The target was a bacterial DUF192 domain-containing protein, and the binder was a minibinder of 64 residues.

Target sequence: MRRLSAFLFCFLLAGPVAAEPALRQLEVSGHVLNVEVAHTQPARARGLMFRQSLPENSGMLFVFPQAGPHSMWMMNTDIPLSVAFLDERGVVLNIAGMMPRTATAHRSAGSAKYALEMNIGWFTARNIKAGTKVTGLDKVPAAE

Starting sequence of the binder: MSEKMKEIKERVEEAMGNSFTDLVEIIREFKEEADEEELEELMEFLKEKFPEEVLEMLMEEVEE

Folding the sequences together gives this model.
């Protein structure tokens, strides 16, 4: 009897639950990446501020309420990042490297609907440039 | 300190990450409803959080 009770108490599931962040898979130039989606003002403003690292093909997609000129910075962010600004169609407008703890405001070259942040050099290493299209954006939540 | 002022200071502290645009909008929205004393209190707080040149850049965008 005690063995059955102990067995029942040891049924705890340490397994994965659907408590994962809202990740979305994107693709660019045949390269797959997985992003957290920052579609609310608090989430966009916070960004990756509390992160100490990102997996190689992981990043954050920022979804702005309006297409327009947008600026990103690293004032309180510790990870070296590259940002790609994307228009409403997901076409890369420009890419900037951003150094940790710097206050440079990196502005989109045109009307951006999205900003995609990856580890620094991720785009260059894959020969991704302005004019390249990012796909998978159709399932991304609308900005709030 | 009022609840309103505690709230905006907390929002600013949580907004110092990646979106410069969104920090600007947070401050703009507050300016539209704040009185002079509230704006002075916010400006003193921002001076504590940001170097002078950064604050100047931030406020230039806020006033655009």
């Amino acid at each position: 009897m005690r063995r059955l009770s102990a067995f029942l108490f040891c049924f705890l599931l340490a397994g994965p639950v659907a408590a994962e962040p809202a990740l979305r898979q994107l693709e660019v130039s045949g390269h797959v990446l997985n992003v957290e989606v920052a579609h609310t003002q608090p989430a966009r403003a916070r960004g990756l501020m509390f992160r100490q690292s990102l997996p190689e093909n992981s990043g954050m997609l920022f979804v702005f309420p309006q297409a327009g000129p947008h600026s990103m910075w690293m004032m309180n962010t510790d990870i070296p990042l590259s940002v790609a600004f994307l228009d409403e169609r997901g076409v890369v407008l420009n890419i900037a490297g951003m150094m940790p703890r710097t206050a440079t405001a990196h502005r989109s070259a045109g009307s951006a609907k999205y900003a995609l942040e990856m580890n620094i050099g991720w785009f260059t290493a894959r020969n991704i440039k302005a004019g390249t299209k990012v796909t998978g954006l159709d399932k991304v939540p609308a900005a709030e | 300190m009022s609840e309103k002022m505690k709230e905006i200071k907390e929002r600013v502290e949580e907004a110092m990450g990646n979106s410069f645009t969104d920090l600007v909008e947070i401050i703009r929205e507050f300016k539209e409803e704040a009185d002079e004393e509230e704006l002075e209190e916010l400006m003193e707080f921002l001076k504590e959080k940001f170097p002078e040149e950064v604050l100047e850049m931030l406020m230039e965008e806020v006033e655009e």

Both the structures and the effects on binding described here were computed, the latter from a model's own assessment of the interface, and nothing was measured in the laboratory.

**Design 1: Glu14Gly**

The first mutation replaced Glu14, near the end of the binder's first helix, with glycine. In the parent sequence, here the starting design, Glu14 made only light contact with the target's Ala45, Arg46 and Met49. The predicted effect of Glu14Gly on affinity was beneficial, and the mutation was carried forward into a new parent sequence. Gly14 still lay lightly against the same residues and also reached Pro42, while Asn18 of the binder lost a hydrogen bond to the target's Glu117. The contacts do not account for the gain, although a bulky charge beside Met49 may have contributed little.

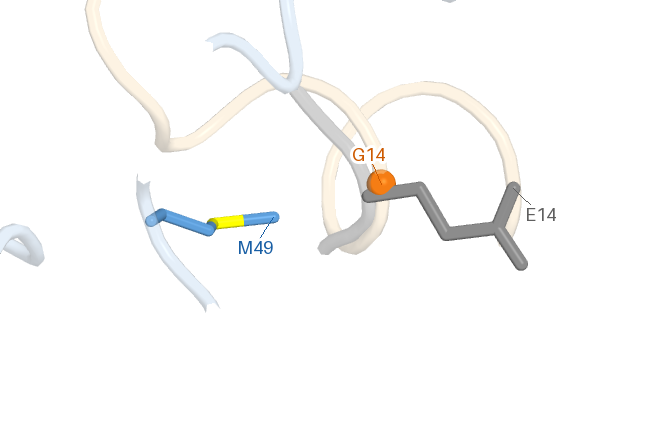
Close-up of Glu14Gly beside the target's Met49, with the old side chain in gray, the new one in orange and the target's residue in blue. In every panel, a dashed line is a polar contact in that particular model; the description keeps to bonds found in a majority of the models.

**Design 2: Phe20Pro and Glu25Met**

Two mutations fell in the second helix. Phe20, at its start, packed against the target's Ser71, Trp73 and Ala105 and shared a backbone-to-backbone hydrogen bond with Ser71; Glu25 only grazed Gln41. The modeled complex suggested that the pair, versus the parent sequence, greatly loosened binding, and neither mutation was kept. The variant had no reliably placed interface. Loss of the aromatic ring is a likely contributor, but the two changes were not separated.

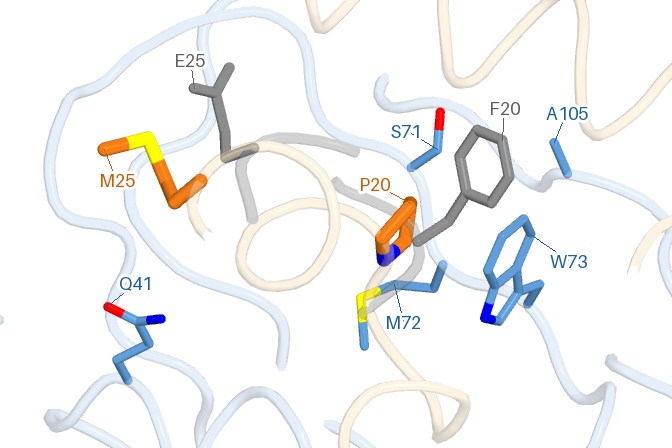
Close-up of Phe20Pro and Glu25Met, with the target's Gln41, Ser71, Met72, Trp73 and Ala105.

**Design 3: Val54Ala and Met57Lys**

Both mutations lay in the fourth helix. Val54 packed against the target's Trp73, Met75 and Ala103, and Met57 against Trp73. Predicted binding with Val54Ala and Met57Lys went up, and both entered the parent sequence. Ala54 kept Trp73 and Met75 but gave up Ala103, which Lys57 now touched. Elsewhere on the binder, Phe20 gained Met72 and Glu53 gained Ala103. The smaller side chain may have let the neighboring residues settle more closely, though the share owed to each mutation is unknown.

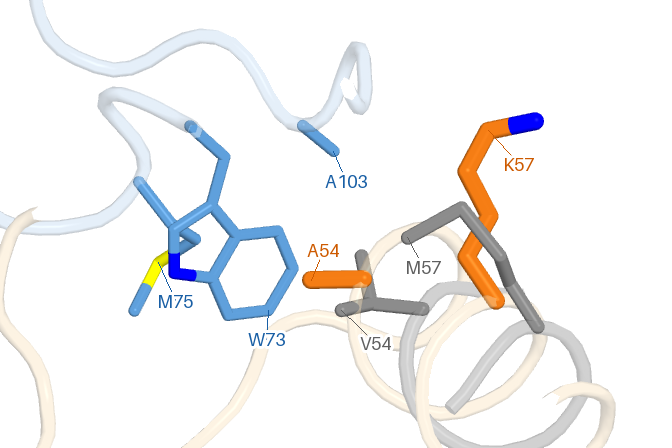
Close-up of Val54Ala and Met57Lys, with the target's Trp73, Met75 and Ala103.

**Design 4: Asp22Glu**

Asp22, in the second helix, formed a salt bridge with the target's Arg44 and packed against Gln41, Arg44 and Ala45. Glutamate carries the same charge on a longer side chain. The predicted effect of Asp22Glu on affinity was strongly detrimental, and the parent sequence stood. Glu22 retained the salt bridge, yet Arg11 of the binder lost its hydrogen bond to Gln41, and Ser19 lost both its backbone bond to Arg44 and its packing there. The extra length probably disturbed these neighbors.

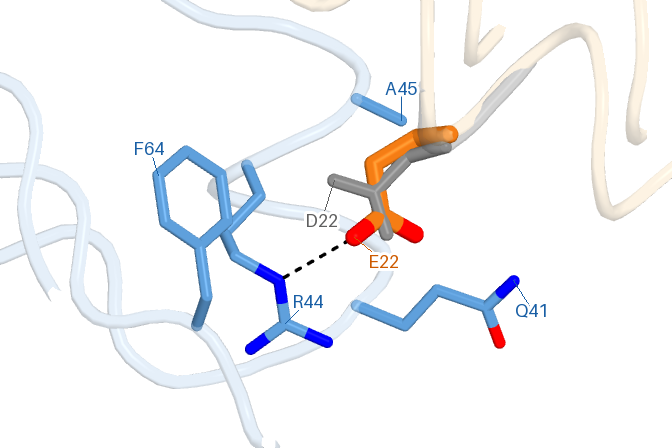
Close-up of Asp22Glu, with the target's Gln41, Arg44, Ala45 and Phe64.

**Design 5: Met16Gln and Asp22Phe**

Met16, in the loop after the first helix, packed against the target's Asn76, and Asp22 held the contacts described above. The modeled complex suggested that the double mutation, versus the parent sequence, loosened binding by a wide margin; it was not adopted. No dependable position emerged for either new side chain. Phenylalanine cannot form a salt bridge with Arg44, which may explain part of the loss, but the effect of Met16Gln alone remains unknown.

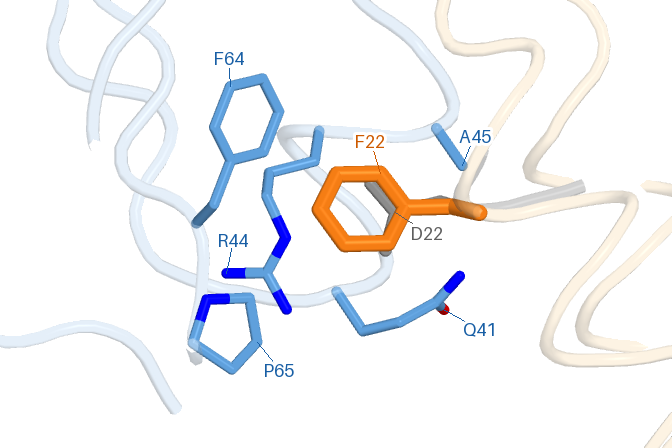
Close-up of Asp22Phe, with the target's Gln41, Arg44, Ala45, Phe64 and Pro65.

**Design 6: Asn18Gln**

Asn18 sat in the same loop, packed against the target's Gly47, Phe62 and Glu117. Its side chain was hydrogen-bonded to the backbone of Leu48 and Trp73, with a further bond to Thr77. Predicted binding with Asn18Gln went down sharply, and asparagine was retained. Gln18 kept the bond to the Leu48 backbone and gained one to Glu117, but lost those to Thr77 and, from its side chain, to the Trp73 backbone. The longer amide was probably a poorer fit for the same set of partners.

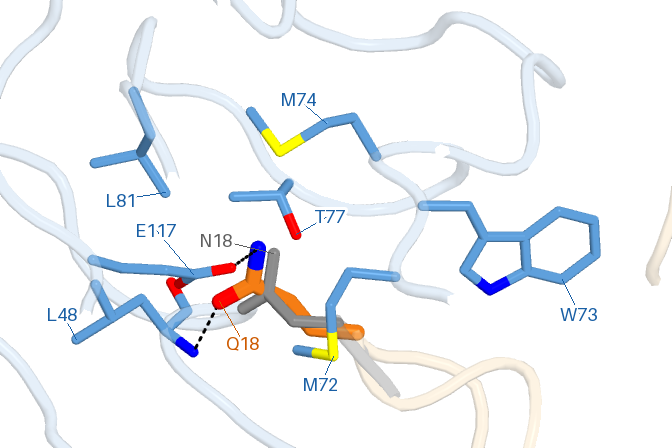
Close-up of Asn18Gln, with the target's Leu48, Met72, Trp73, Met74, Thr77, Leu81 and Glu117.

**Design 7: Phe20Lys and Leu23Pro**

Phe20 now packed against the target's Ser71, Met72, Trp73 and Ala105, whereas Leu23, one turn further along the helix, touched Trp73 only lightly. The predicted effect of the two mutations on affinity was severely detrimental, and the parent sequence was unchanged. The model gave no trustworthy placement for Lys20 or Pro23. A charged chain is a poor substitute for an aromatic ring among largely nonpolar neighbors, and proline tends to disrupt helices; either could have been responsible.

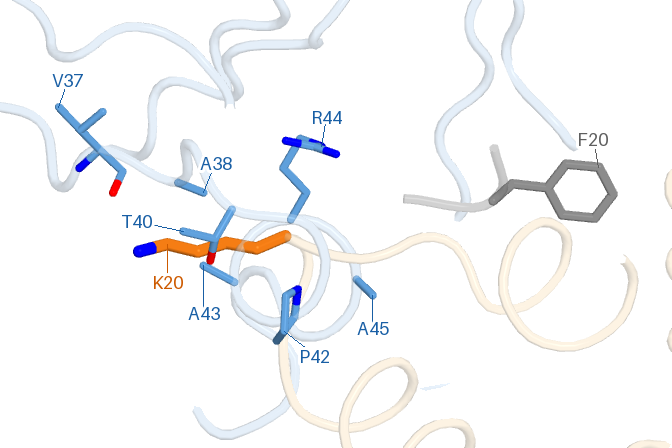
Close-up of Phe20Lys laid onto the parent's pose, with the target's Val37, Ala38, Thr40, Pro42, Ala43, Arg44 and Ala45.

**Design 8: Gly17Ser**

Gly17, in the loop, met the target through its backbone alone, with hydrogen bonds to Ala45 and Trp73. The modeled complex suggested that Gly17Ser, versus the parent sequence, loosened binding greatly, and glycine remained. The interface could no longer be placed with confidence. Even a small side chain may have been too much where the binder's backbone ran so close to the target.

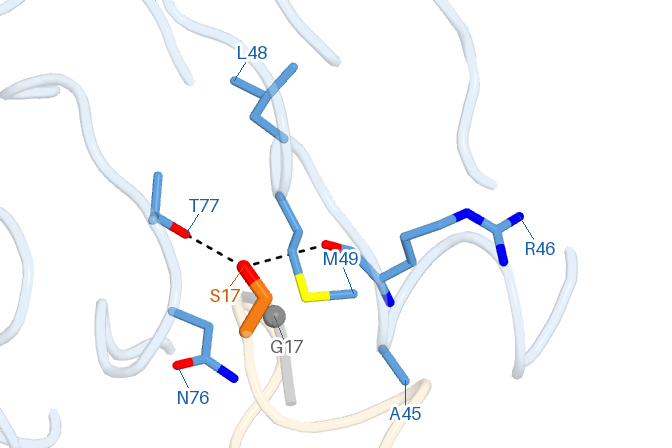
Close-up of Gly17Ser, with the target's Ala45, Arg46, Leu48, Met49, Asn76 and Thr77.

**Design 9: Arg11Lys and Phe20Trp**

Arg11, in the first helix, was hydrogen-bonded to the target's Gln41, and Phe20 occupied its site around Trp73. Both mutations were conservative, one keeping the positive charge and the other an aromatic ring. Binding was nevertheless predicted to fall steeply, and neither was carried forward. Lys11 only brushed Gln41, without the hydrogen bond, while Trp20 reproduced every listed contact of Phe20. The contacts therefore explain little of so large a drop, though the bulk of tryptophan may have carried a cost they do not show.

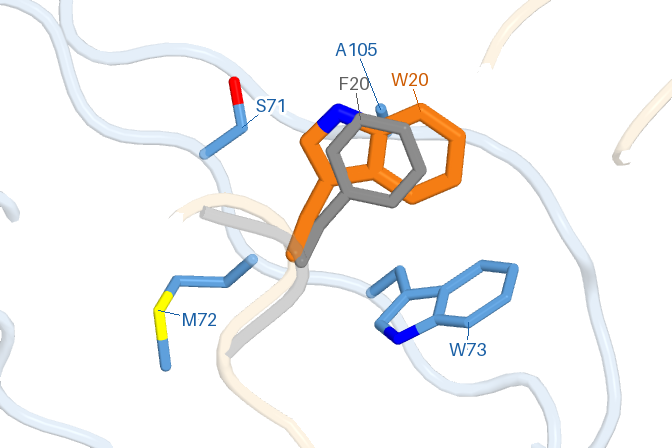
Close-up of Phe20Trp, with the target's Ser71, Met72, Trp73 and Ala105.

**Design 10: Gly17Asp and Ser19Phe**

This design altered two loop positions. Gly17 made its backbone bonds to the target's Ala45 and Trp73; Ser19 made one to Arg44 and packed against Arg44 and Met72. The predicted effect on affinity was heavily detrimental, and the parent sequence was kept. Neither Asp17 nor Phe19 was placed reliably. Both added bulk to a closely packed loop, a plausible cause that cannot be assigned to one of them.

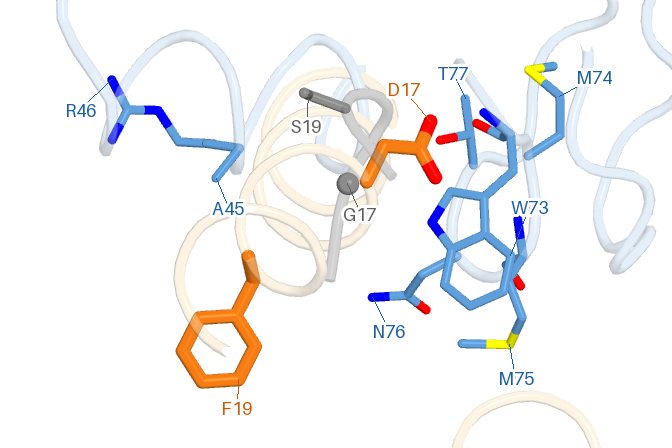
Close-up of Gly17Asp and Ser19Phe laid onto the parent's pose, with the target's Ala45, Arg46, Trp73, Met74, Met75, Asn76 and Thr77.

**Design 11: Gly14Ile and Asn18Met**

Gly14, inherited from the first design, lay lightly against the target's Pro42, Ala45, Arg46 and Met49, and Asn18 held its network of hydrogen bonds. The modeled complex suggested that Gly14Ile with Asn18Met, versus the parent sequence, loosened binding markedly, so both were dropped. No confident arrangement was found. Methionine cannot replace the hydrogen bonds of the asparagine side chain, but the branched residue at position 14 may also have done harm.

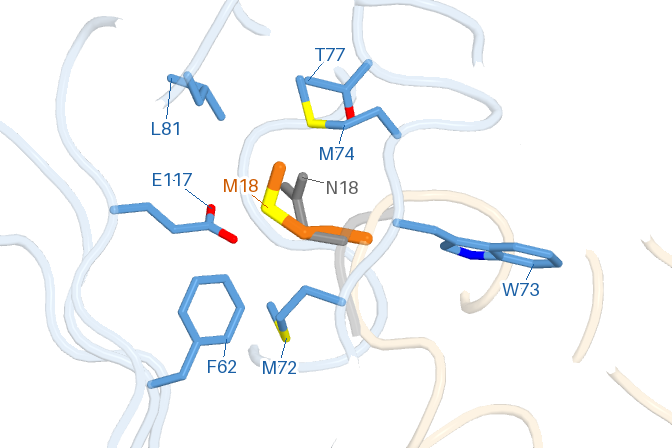
Close-up of Asn18Met, with the target's Phe62, Met72, Trp73, Met74, Thr77, Leu81 and Glu117.

**Design 12: Asp22Glu and Ala54Gln**

Asp22Glu was tried again, now beside a change at Ala54, which packed against the target's Trp73 and Met75. Predicted binding with the pair went far down, and the parent sequence was retained. This time the variant's contacts could not be assigned reliably. The result agrees with the earlier failure of Asp22Glu alone and leaves the contribution of Ala54Gln undetermined.

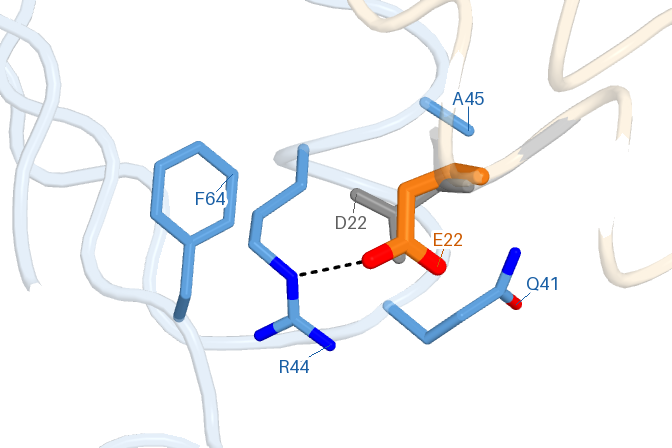
Close-up of Asp22Glu, with the target's Gln41, Arg44, Ala45 and Phe64.

**Design 13: Glu25Asp and Lys31Ile**

Glu25 made only light contact with the target's Gln41, and Lys31, further along the second helix, had no lasting contact with the target. The predicted effect of Glu25Asp and Lys31Ile on affinity was beneficial, and both joined the parent sequence. Asp25 touched Gln41 as lightly as before, and Ile31 remained away from the target. The contacts offer no explanation, and the two mutations were not tested apart.

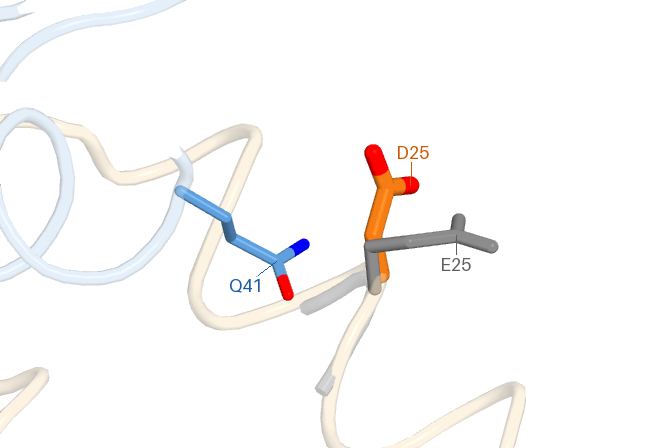
Close-up of Glu25Asp, with the target's Gln41.

**Design 14: Arg11Pro and Lys57Arg**

Arg11 was hydrogen-bonded to the target's Gln41, and Lys57 lightly touched Ala103. The modeled complex suggested that the two mutations, versus the parent sequence, loosened binding severely; neither was adopted. Pro11 had no steady contact with the target, while Arg57 touched Ala103 much as lysine had. Suspicion falls on proline, which suits the middle of a helix badly and cannot replace the arginine's hydrogen bond.

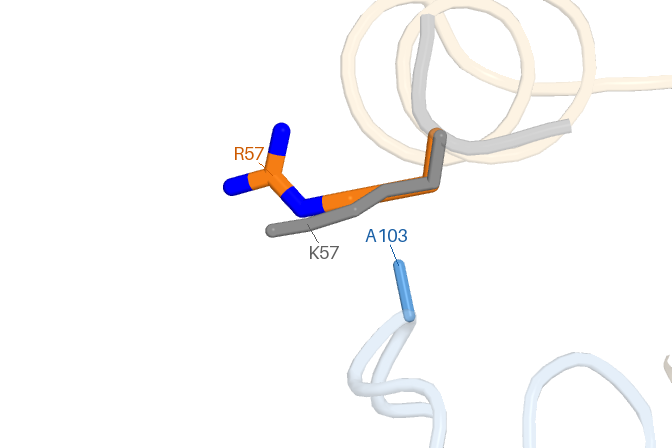
Close-up of Lys57Arg, with the target's Ala103.

**Design 15: Ser19Ala**

Ser19 shared a backbone-to-backbone hydrogen bond with the target's Arg44 and packed against that residue. Alanine differs by little more than the missing hydroxyl group. Even so, binding was predicted to go down substantially, and serine stayed. Ala19 kept the backbone bond and the packing and added contacts with Phe62 and Met72, although the binder's Glu53 lost Ala103. The contacts do not explain the size of the loss; a need for a polar group here is possible.

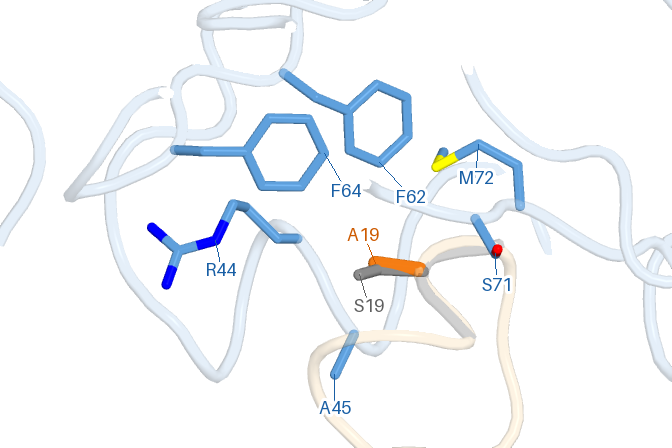
Close-up of Ser19Ala, with the target's Arg44, Ala45, Phe62, Phe64, Ser71 and Met72.

**Design 16: Ala15Asp and Asp22Ser**

Ala15, at the end of the first helix, lightly touched the target's Ala45. Asp22 now had a hydrogen bond to Gln41 as well as its salt bridge with Arg44. The predicted effect of the two mutations on affinity was profoundly detrimental, and the parent sequence stood. The model did not settle on a credible interface. Asp22Ser removed the charge facing Arg44, a probable but unisolated cause.

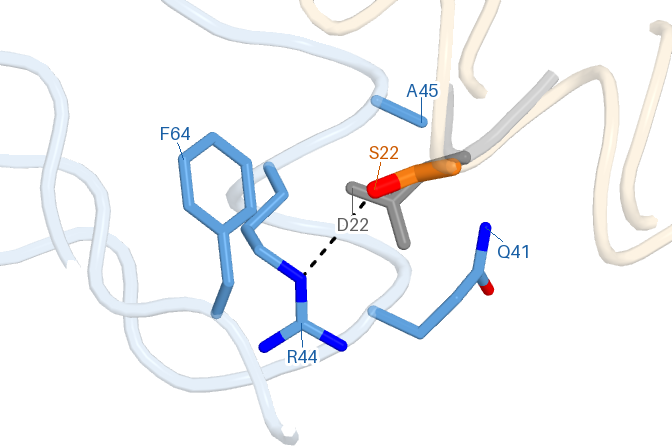
Close-up of Asp22Ser, with the target's Gln41, Arg44, Ala45 and Phe64.

**Design 17: Asn18Gln**

The mutation of the sixth design was repeated in the newer parent sequence, where Asn18 had the same contacts as before. The modeled complex suggested that Asn18Gln, versus this parent, again loosened binding greatly, and it was rejected. Gln18 once more bonded to the Leu48 backbone and to Glu117, and again lost the hydrogen bond to Thr77 and the side-chain bond to the Trp73 backbone. The recurrence supports the inference that the longer side chain fits poorly.

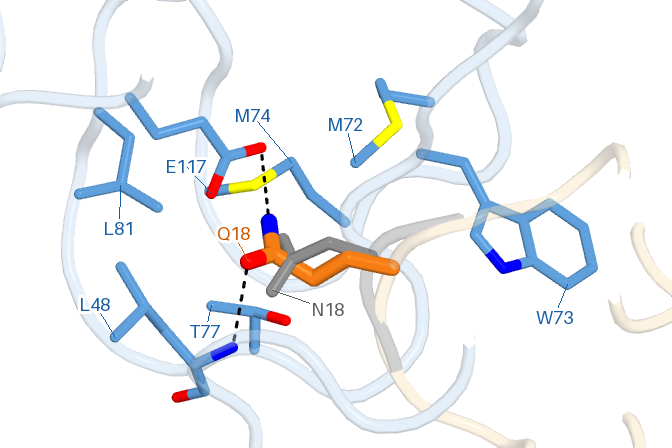
Close-up of Asn18Gln in the newer parent, with the target's Leu48, Met72, Trp73, Met74, Thr77, Leu81 and Glu117.

**Design 18: Arg11Leu**

This mutation tested position 11 alone, replacing the arginine bonded to the target's Gln41 with a nonpolar residue. Predicted binding with Arg11Leu went down, clearly but less drastically than in most of the unsuccessful designs, and arginine was kept. Leu11 had no steady contact with the target. The likely reason is that leucine cannot form a hydrogen bond with Gln41.

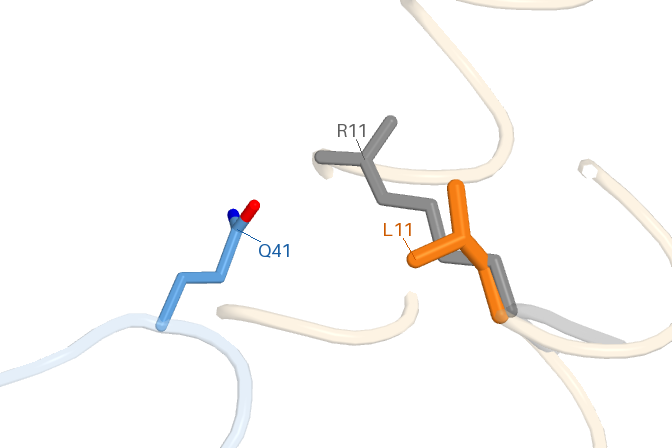
Close-up of Arg11Leu, with the target's Gln41.

**Design 19: Asp22Ser**

Asp22Ser was then examined by itself, against the same salt bridge with the target's Arg44 and hydrogen bond to Gln41. Its predicted effect on affinity was strongly detrimental, and aspartate remained. Ser22 packed only against Ala45, and the neighboring Ser19 lost its backbone bond to Arg44. Serine has no charge with which to hold the arginine, which probably accounts for much of the loss.

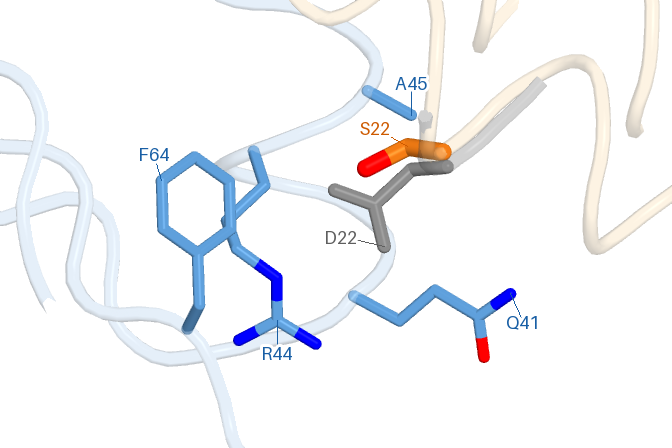
Close-up of Asp22Ser, with the target's Gln41, Arg44, Ala45 and Phe64.

**The best design**

The best design was the parent sequence established by the thirteenth design, carrying Glu14Gly, Glu25Asp, Lys31Ile, Val54Ala and Met57Lys. Its predicted binding was far better than that of the starting sequence.

Final sequence of the binder: MSEKMKEIKERVEGAMGNSFTDLVDIIREFIEEADEEELEELMEFLKEKFPEEALEKLMEEVEE

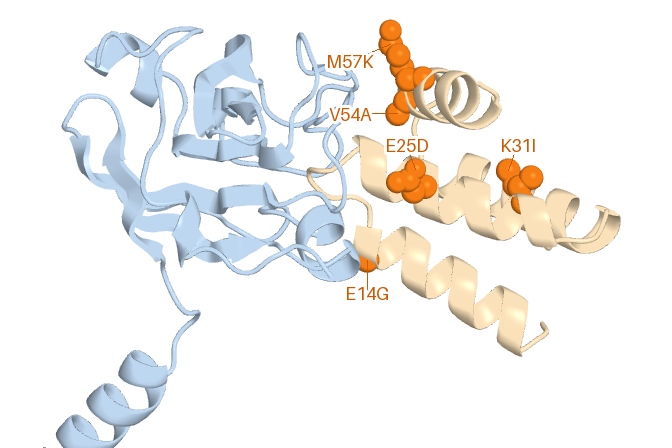
The whole final complex, with the target in pale blue, the binder in pale orange and the side chains that differ from the start shown as orange spheres.

**What this target wants from a binder**

The predictions favor a binder whose interface is carried by the loop at positions 16 to 19 and the start of the second helix. Position 17 favored glycine: serine alone was costly, as was aspartate in a pair. Position 18 favored asparagine, whose short amide side chain bonded to the backbone of Leu48 and Trp73; glutamine failed twice. Position 19 favored a small polar residue, since serine surpassed alanine for reasons the contacts leave open.

Position 22 called for a short, negatively charged side chain facing Arg44. Glutamate and serine each failed alone, which suggests that both length and charge matter. Position 11 favored arginine, bonded to Gln41. At position 20, phenylalanine sat among Ser71, Met72, Trp73 and Ala105, and every design that replaced it did far worse, but always alongside a second mutation.

The improvements came at the margins of the interface. Glycine was favored over glutamate at position 14. Alanine at 54 with lysine at 57, and aspartate at 25 with isoleucine at 31, helped as pairs whose members were never separated. The predictions therefore advise against adding bulk to the loop, lengthening or neutralizing the acid at position 22, or giving up the hydrogen bond to Gln41, and they leave more freedom at residues that touch the target lightly.